# Fitting a minibinder to an archaeal IMP dehydrogenase

How do you cover a protein surface where oily side chains sit right beside charged ones? Burying the oily groups is usually favorable, but stripping water from a charge is costly unless a partner takes its place. That is the problem posed by this site on an archaeal inosine-5'-monophosphate dehydrogenase, an enzyme of guanine nucleotide synthesis. All structures and changes in binding described here are computational predictions, not experimental observations.

Target sequence: MSAMKVRDLMSYPIATVCPEATVLEAIRRMVGEKKGSVLVARDGLLKECMGIVTTSQIFQKVFARGLDPASVAVSEIMTVAPLISIDLDASTSDAAELMLRHNIRRLPVVAEGALVGIVTSKDLLACVR

Starting binder, 63 residues in two helices: SKFLFLEIQEKIEFKLLQFVLEEYEKEEKKRGRRRRRERRRRRRKLYKKVAKIYNIIMKLLKQ

In silico complex, binder last:
């Protein structure tokens, strides 16, 4: 088991958009901040996170359906909360297992019920032995 | 490994989104009354092309 913890690899702050934001706005945020996802939360309030939008969902639910990302709200395609998440002090092996089990590339990181960061499959690959 | 495939998928998705955003912003700079219908048509064409490329690449990655 790796001795590294999720806290050692996670990134912050977490990028958010309002639920009324368009998918195009989410794309702008993702490209501008070099992130593969955004959380959906009103006024950036992570304790009231409504869901997550990922790059895969945009391709599968918007582009593949021939929809215009400027005409689709993020709330229409997001994965609705509660999100699969991981504790700050969990091992990197635990994070990898969750990602593989659920076929996801990122996990919101929680500490005492609050979202504090995100750990990604890219972060775990950088830690490969 | 499955983790490496997930990372490759994300890199491809990110590059395609970057391309879409760049093309969208080029079309916005050419904004004019007469060109609104043409801009919409070009965007639809762009999105369909991106979707086709994405599907081909994802099929290849699953082999």
């Amino acid at each position: 088991m790796s001795a590294m913890k999720v806290r050692d690899l996670m990134s912050y702050p977490i990028a958010t958009v309002c639920p009324e934001a368009t998918v195009l706005e989410a794309i702008r945020r993702m490209v501008g901040e070099k992130k593969g996802s955004v959380l959906v939360a009103r006024d950036g309030l992570l304790k009231e996170c409504m869901g997550i939008v990922t790059t895969s969902q945009i391709f599968q639910k918007v582009f593949a359906r021939g929809l215009d990302p400027a005409s689709v709200a993020v709330s229409e395609i997001m994965t609705v909360a509660p999100l699969i998440s991981i504790d700050l002090d969990a091992s990197t092996s635990d994070a990898a297992e969750l990602m593989l089990r659920h076929n996801i590339r990122r996990l919101p990181v929680v500490a005492e019920g609050a979202l504090v960061g995100i750990v990604t499959s890219k972060d775990l690959l950088a830690c490969v032995r | 490994s499955k983790f490496l495939f997930l990372e490759i998928q994300e890199k491809i998705e990110f590059k395609l989104l970057q391309f879409v955003l760049e093309e969208y912003e080029k079309e916005e700079k050419k904004r004019g009354r007469r060109r609104r219908r043409e801009r919409r048509r070009r965007r639809r064409k762009l999105y369909k092309k991106v979707a086709k490329i994405y599907n081909i690449i994802m099929k290849l990655l699953k082999q």

Each variant mutates the binder and is compared with the baseline, the best design so far.

## The first half of helix 1

Q: What does L6H do?

A: The ranking hardly moves, so Leu6 stays. The leucine rests against target Arg105. Histidine keeps that contact and adds a hydrogen bond to target Ser121, which may merely repay the cost of taking both groups out of water.

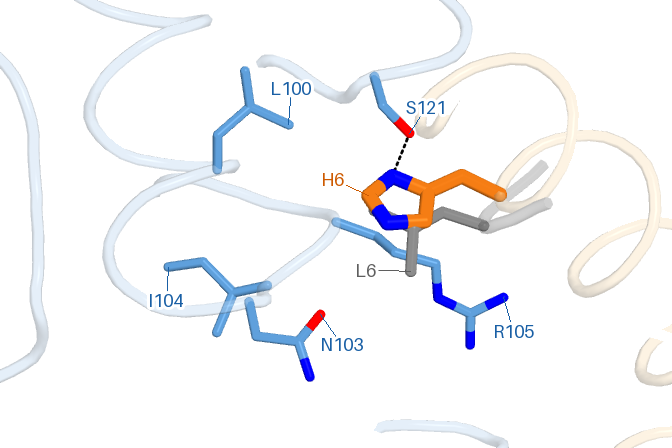
L6H near target Arg105 and Ser121, with the old side chain gray, the new one orange and target residues blue. The close-ups each come from a single predicted structure, whose polar contacts are dashed; the text goes by what most predictions agree on, which may be fewer bonds.

Q: How does F14M fare?

A: It comes out ahead in the prediction, and Met14 joins the baseline. Phenylalanine lies against target Val31 and Lys34, whereas methionine meets Met30, Lys34 and Lys35. A flexible chain probably fits this helix-to-loop junction better than a rigid ring.

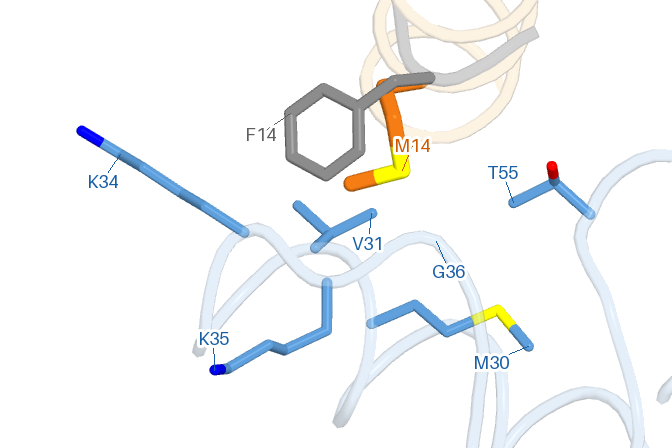
F14M with target Met30, Val31, Lys34 and Lys35.

## Around the middle of the interface

Q: What happens with E13M?

A: The modelled interaction gets weaker, and Glu13 is kept. The glutamate hydrogen-bonds to target Thr55 and Ser56 and forms a salt bridge, a pairing of opposite charges, with Arg105. Methionine still touches target Thr55 and Phe59 but makes none of those polar links, which likely explains the drop.

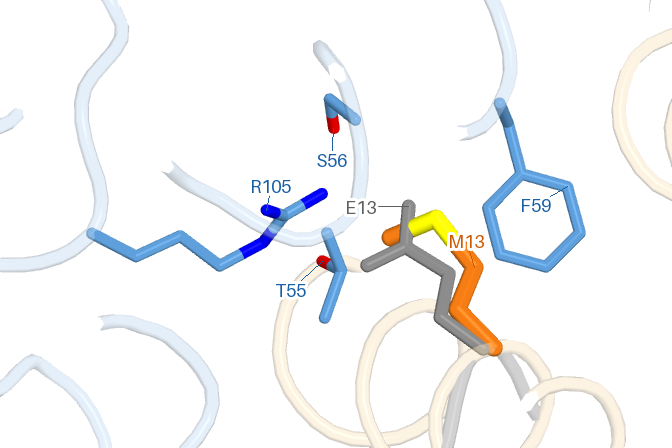
E13M with target Thr55, Ser56, Phe59 and Arg105.

Q: And E13Y/Y54R, with a mutation on each helix?

A: This pair ranks lower and is dropped. Tyr13 covers target Thr55, Ser56 and Phe59 without glutamate's hydrogen bonds or salt bridge, while binder position 54 touches Phe59 either way. Losing the acid is again a plausible cause, although Arg54 may share the blame.

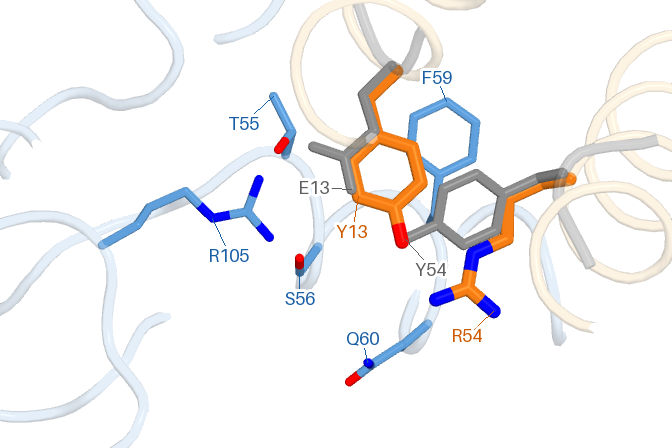
E13Y/Y54R with target Thr55, Ser56, Phe59 and Arg105.

Q: Where does L6M/L17V land?

A: About level with the baseline, so neither mutation is kept. Met6 reaches beyond target Arg105 to Asn103 and Ser121. The shorter Val17 still meets target Ile27, Thr55 and Phe59 but loses Phe63. A gain and a loss may cancel, or both may be unimportant.

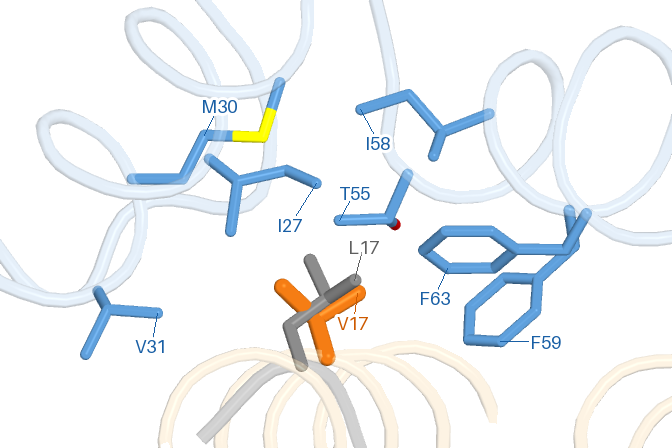
L17V with target Ile27, Thr55, Phe59 and Phe63.

Q: What about L6D/L17F at the same positions?

A: Again the prediction is essentially unchanged, and both leucines remain. Asp6 hydrogen-bonds to target Ser121, and Phe17 adds target Met30, Val31 and Ile58 to leucine's partners. Meanwhile binder Phe3 slips off target Leu100. Touching more of the surface does not automatically improve a design.

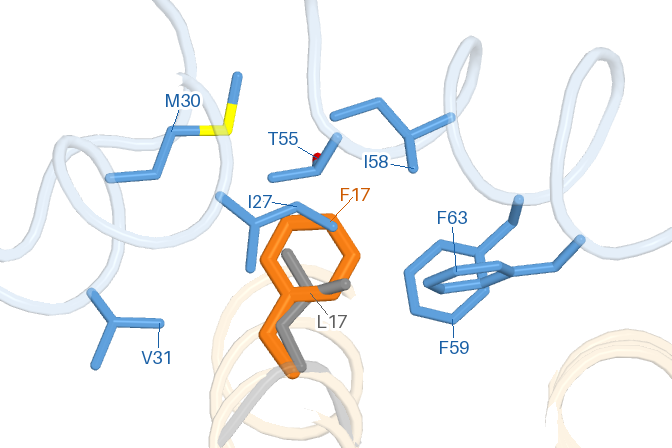
L17F with target Ile27, Met30, Val31, Ile58 and Phe59.

## The two ends of the interface

Q: What is the effect of E7P?

A: The variant falls behind in the prediction and is discarded. Position 7 trades target Lys122 for Leu125, and binder Glu10 loses its salt bridge to target Arg105. Proline lacks the backbone hydrogen that holds a helix together, so it may distort this stretch and displace its neighbors.

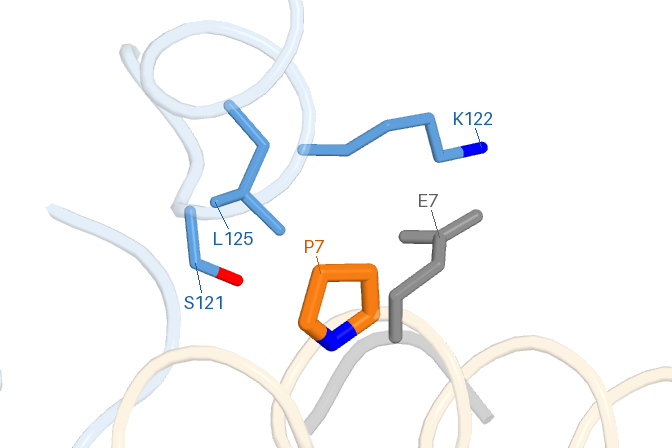
E7P with target Ser121, Lys122 and Leu125.

Q: On helix 2, what comes of Y47F?

A: It ranks about the same, leaving Tyr47 in place. Removing the hydroxyl removes a hydrogen bond to target Asp68, but the ring still sits against Phe63, Asp68 and Pro69. That bond apparently adds little, perhaps because water can replace it.

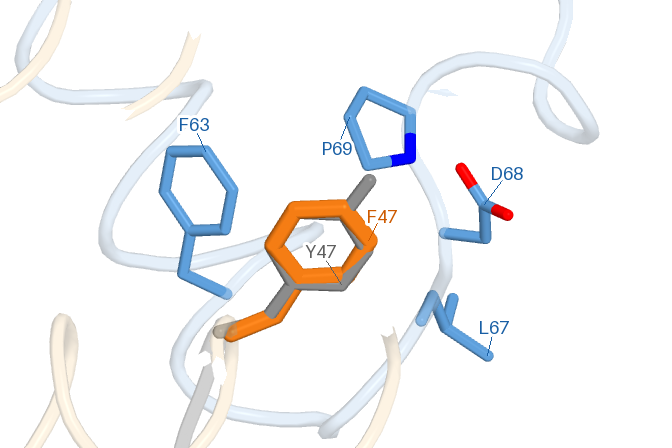
Y47F with target Phe63, Leu67, Asp68 and Pro69.

Q: How does L6W/E10D compare?

A: The modelled interaction gets stronger, and both mutations are carried forward. Where leucine touches only target Arg105, Trp6 spreads across Met99, Leu100, Asn103, Arg105 and Ser121. Asp10, though shorter than glutamate, preserves the salt bridges to target Arg105 and Arg106.

The broad ring covering target Met99 and Leu100 is an attractive explanation, since the smaller side chains tried at position 6 reach neither. Still, no variant separates the two mutations, so the credit belongs to the pair.

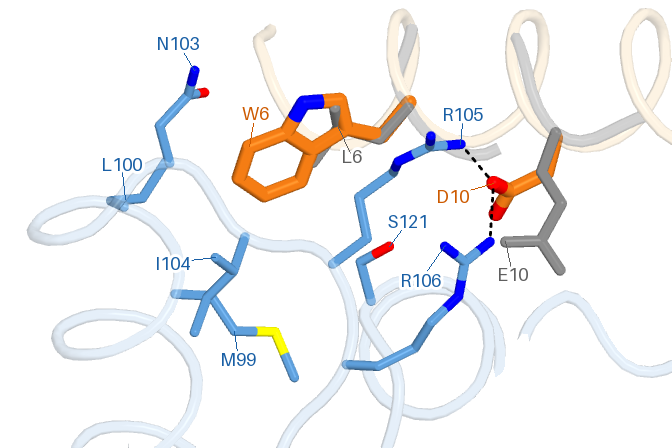
L6W/E10D with target Met99, Leu100, Arg105 and Arg106.

Q: What does K48L change?

A: The design ranks higher, and Leu48 enters the baseline. Both side chains lie against target Gly66, and binder Arg44 now touches that glycine and hydrogen-bonds to its backbone. Leucine may settle against the loop more easily than lysine, and it also removes a positive charge from a very basic stretch of the binder.

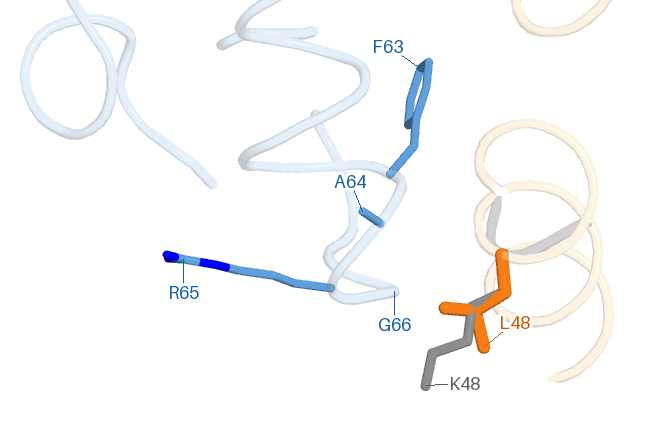
K48L with target Phe63, Ala64, Arg65 and Gly66.

## The opening turns of helix 1

Q: How does the design respond to E7L?

A: Predicted binding holds steady, and Glu7 stays. In the current baseline, glutamate touches target Leu125 and pairs with Arg129. Leucine gives up the salt bridge and leans on target Lys122 and Leu125, apparently an even exchange. This tolerance suggests that proline's trouble here lies in the backbone.

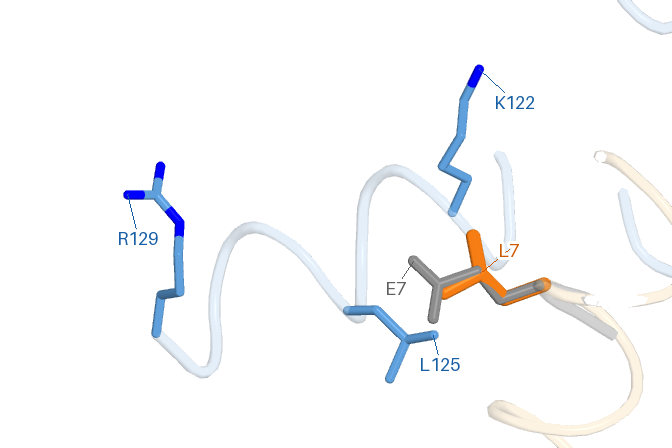
E7L with target Lys122, Leu125 and Arg129.

Q: What follows from K2Q/E7K?

A: No real shift in rank, so the baseline stands. Gln2 keeps target Leu100 but loses lysine's hydrogen bond to Asn103. Lys7 keeps target Leu125 but cannot pair with Arg129. Neither polar link looks essential, even with the charge at position 7 reversed.

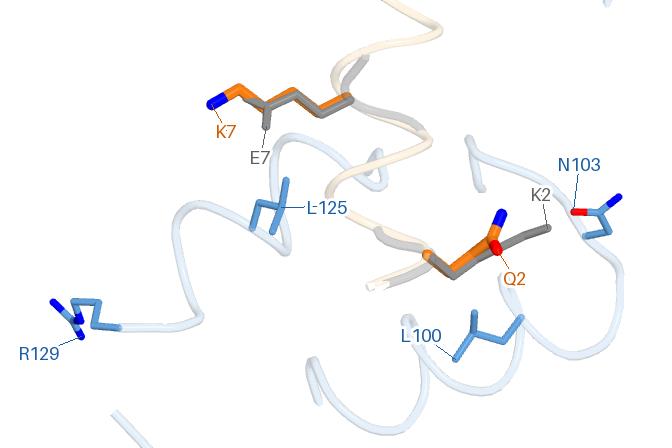
K2Q/E7K with target Leu100, Asn103, Leu125 and Arg129.

Q: And K2T by itself?

A: It also comes out roughly even and is not adopted. Threonine touches target Leu100 without bonding to Asn103, further evidence that this hydrogen bond is dispensable. Far along the helix, binder Glu25 loses its salt bridge to target Arg28, with no evident penalty.

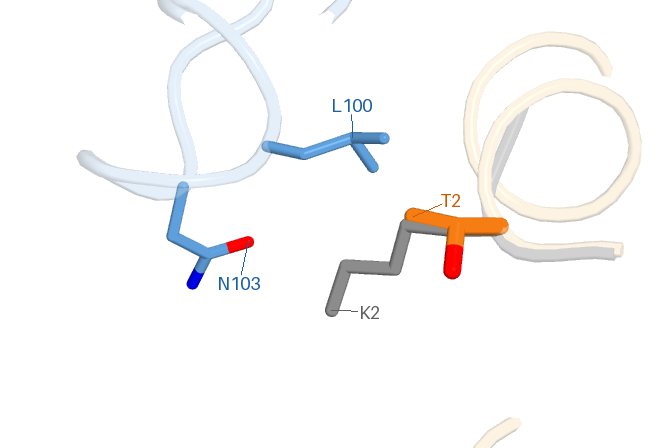
K2T with target Leu100 and Asn103.

## Farther along both helices

Q: What does E25D/R33K do?

A: It comes out ahead in the prediction and becomes the baseline. Asp25 pairs with target Arg28 just as glutamate does, and neither side chain at position 33 has a lasting target contact. Binder Val50 newly touches target Phe63, but the contacts offer no clear explanation, and neither mutation can be credited alone.

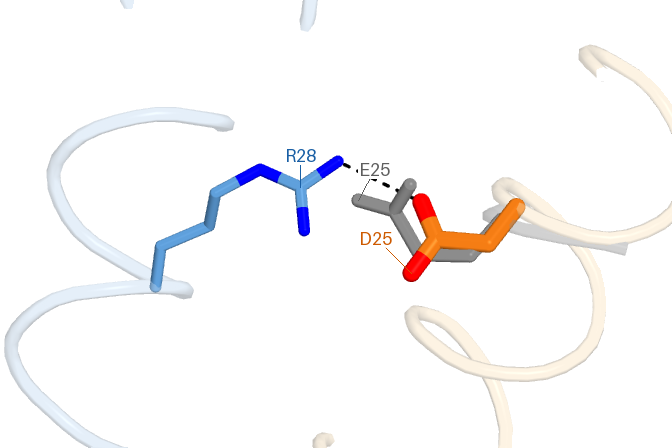
E25D with target Arg28.

Q: Where does Q18K rank?

A: Alongside the baseline, which keeps Gln18. Glutamine and lysine both rest on target Val31, presumably through the carbon segments they share, so the chemistry of the tip seems to matter little.

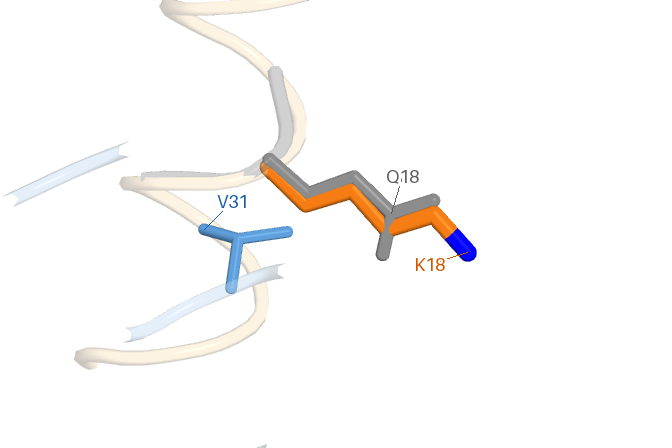
Q18K with target Val31.

Q: How about I12V/L61I?

A: The modelled interaction is about as strong as before, and neither mutation is retained. These positions make no sustained contact with the target before or after, and both remain hydrophobic.

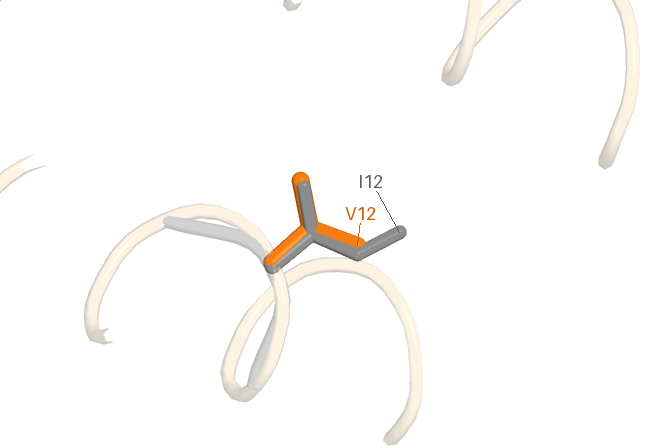
I12V, with no target residue close enough to draw.

Q: What results from R36K?

A: The prediction stays about the same, and so Arg36 remains. One positive side chain replaces another on helix 2, and neither consistently reaches the target.

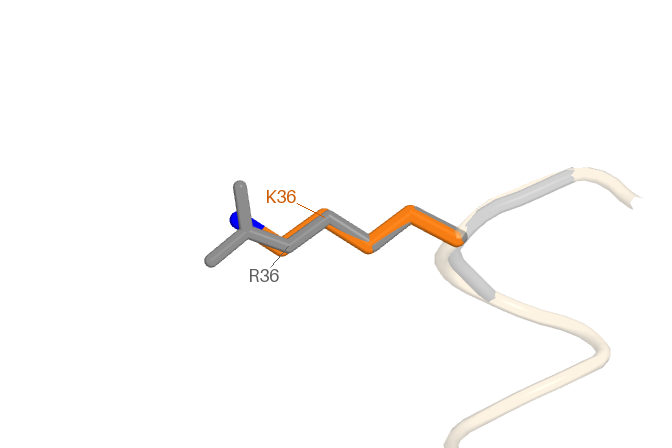
R36K, with no target residue near enough to show.

Q: What does the opposite swap, K52R, do?

A: It effectively ties with the baseline, which keeps Lys52. Although neighboring binder Ala51 touches target Phe63 and Ala64, position 52 makes no lasting contact with the target with either side chain.

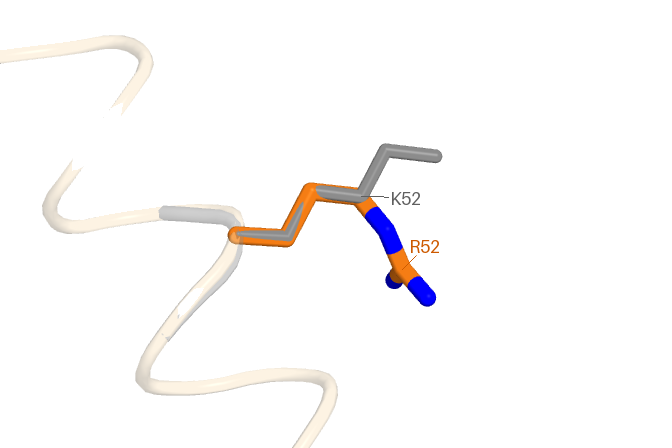
K52R, with no target residue close enough to appear.

## The interface as a whole

The best design carries L6W/E10D/F14M/E25D/R33K/K48L. It ranks far higher than the start, and its interface is predicted with confidence.

Final sequence: SKFLFWEIQDKIEMKLLQFVLEEYDKEEKKRGKRRRRERRRRRRKLYLKVAKIYNIIMKLLKQ

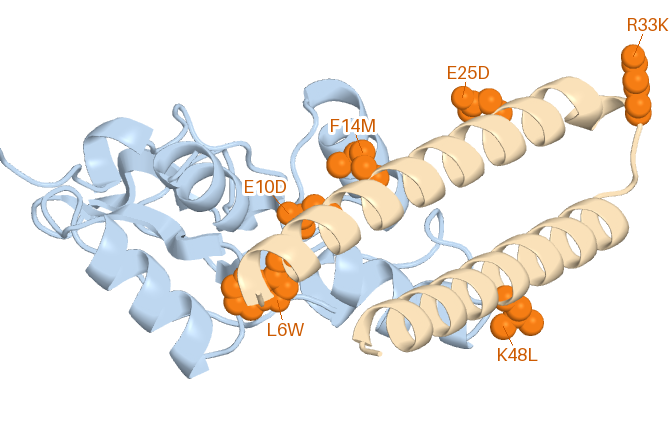
The final complex, with the target pale blue, the binder pale orange and side chains that differ from the start as orange spheres.

The predictions favor a binder that offers acids to the target's arginines and surrounds them with hydrophobic contacts. Binder Glu13 links target Thr55 and Arg105, Asp10 pairs with target Arg105 and Arg106, and Asp25 meets target Arg28. Flexible Met14 is preferred to phenylalanine, and Leu48 to lysine. Broad Trp6 is favored together with Asp10, as is Asp25 together with Lys33.

Binder Phe3, Leu17, Leu21 and the ring at position 47 supply much of the remaining nonpolar contact. Of these, positions 3 and 21 are untested, 17 accepts smaller or larger hydrophobic residues in paired variants, and 47 takes tyrosine or phenylalanine.

The modelled results argue against proline at position 7 and against trading the acid at 13 for a bulky neutral side chain. They suggest little to gain from adjusting polar links at positions 2 and 7, or from the conservative swaps at 12, 36, 52 and 61.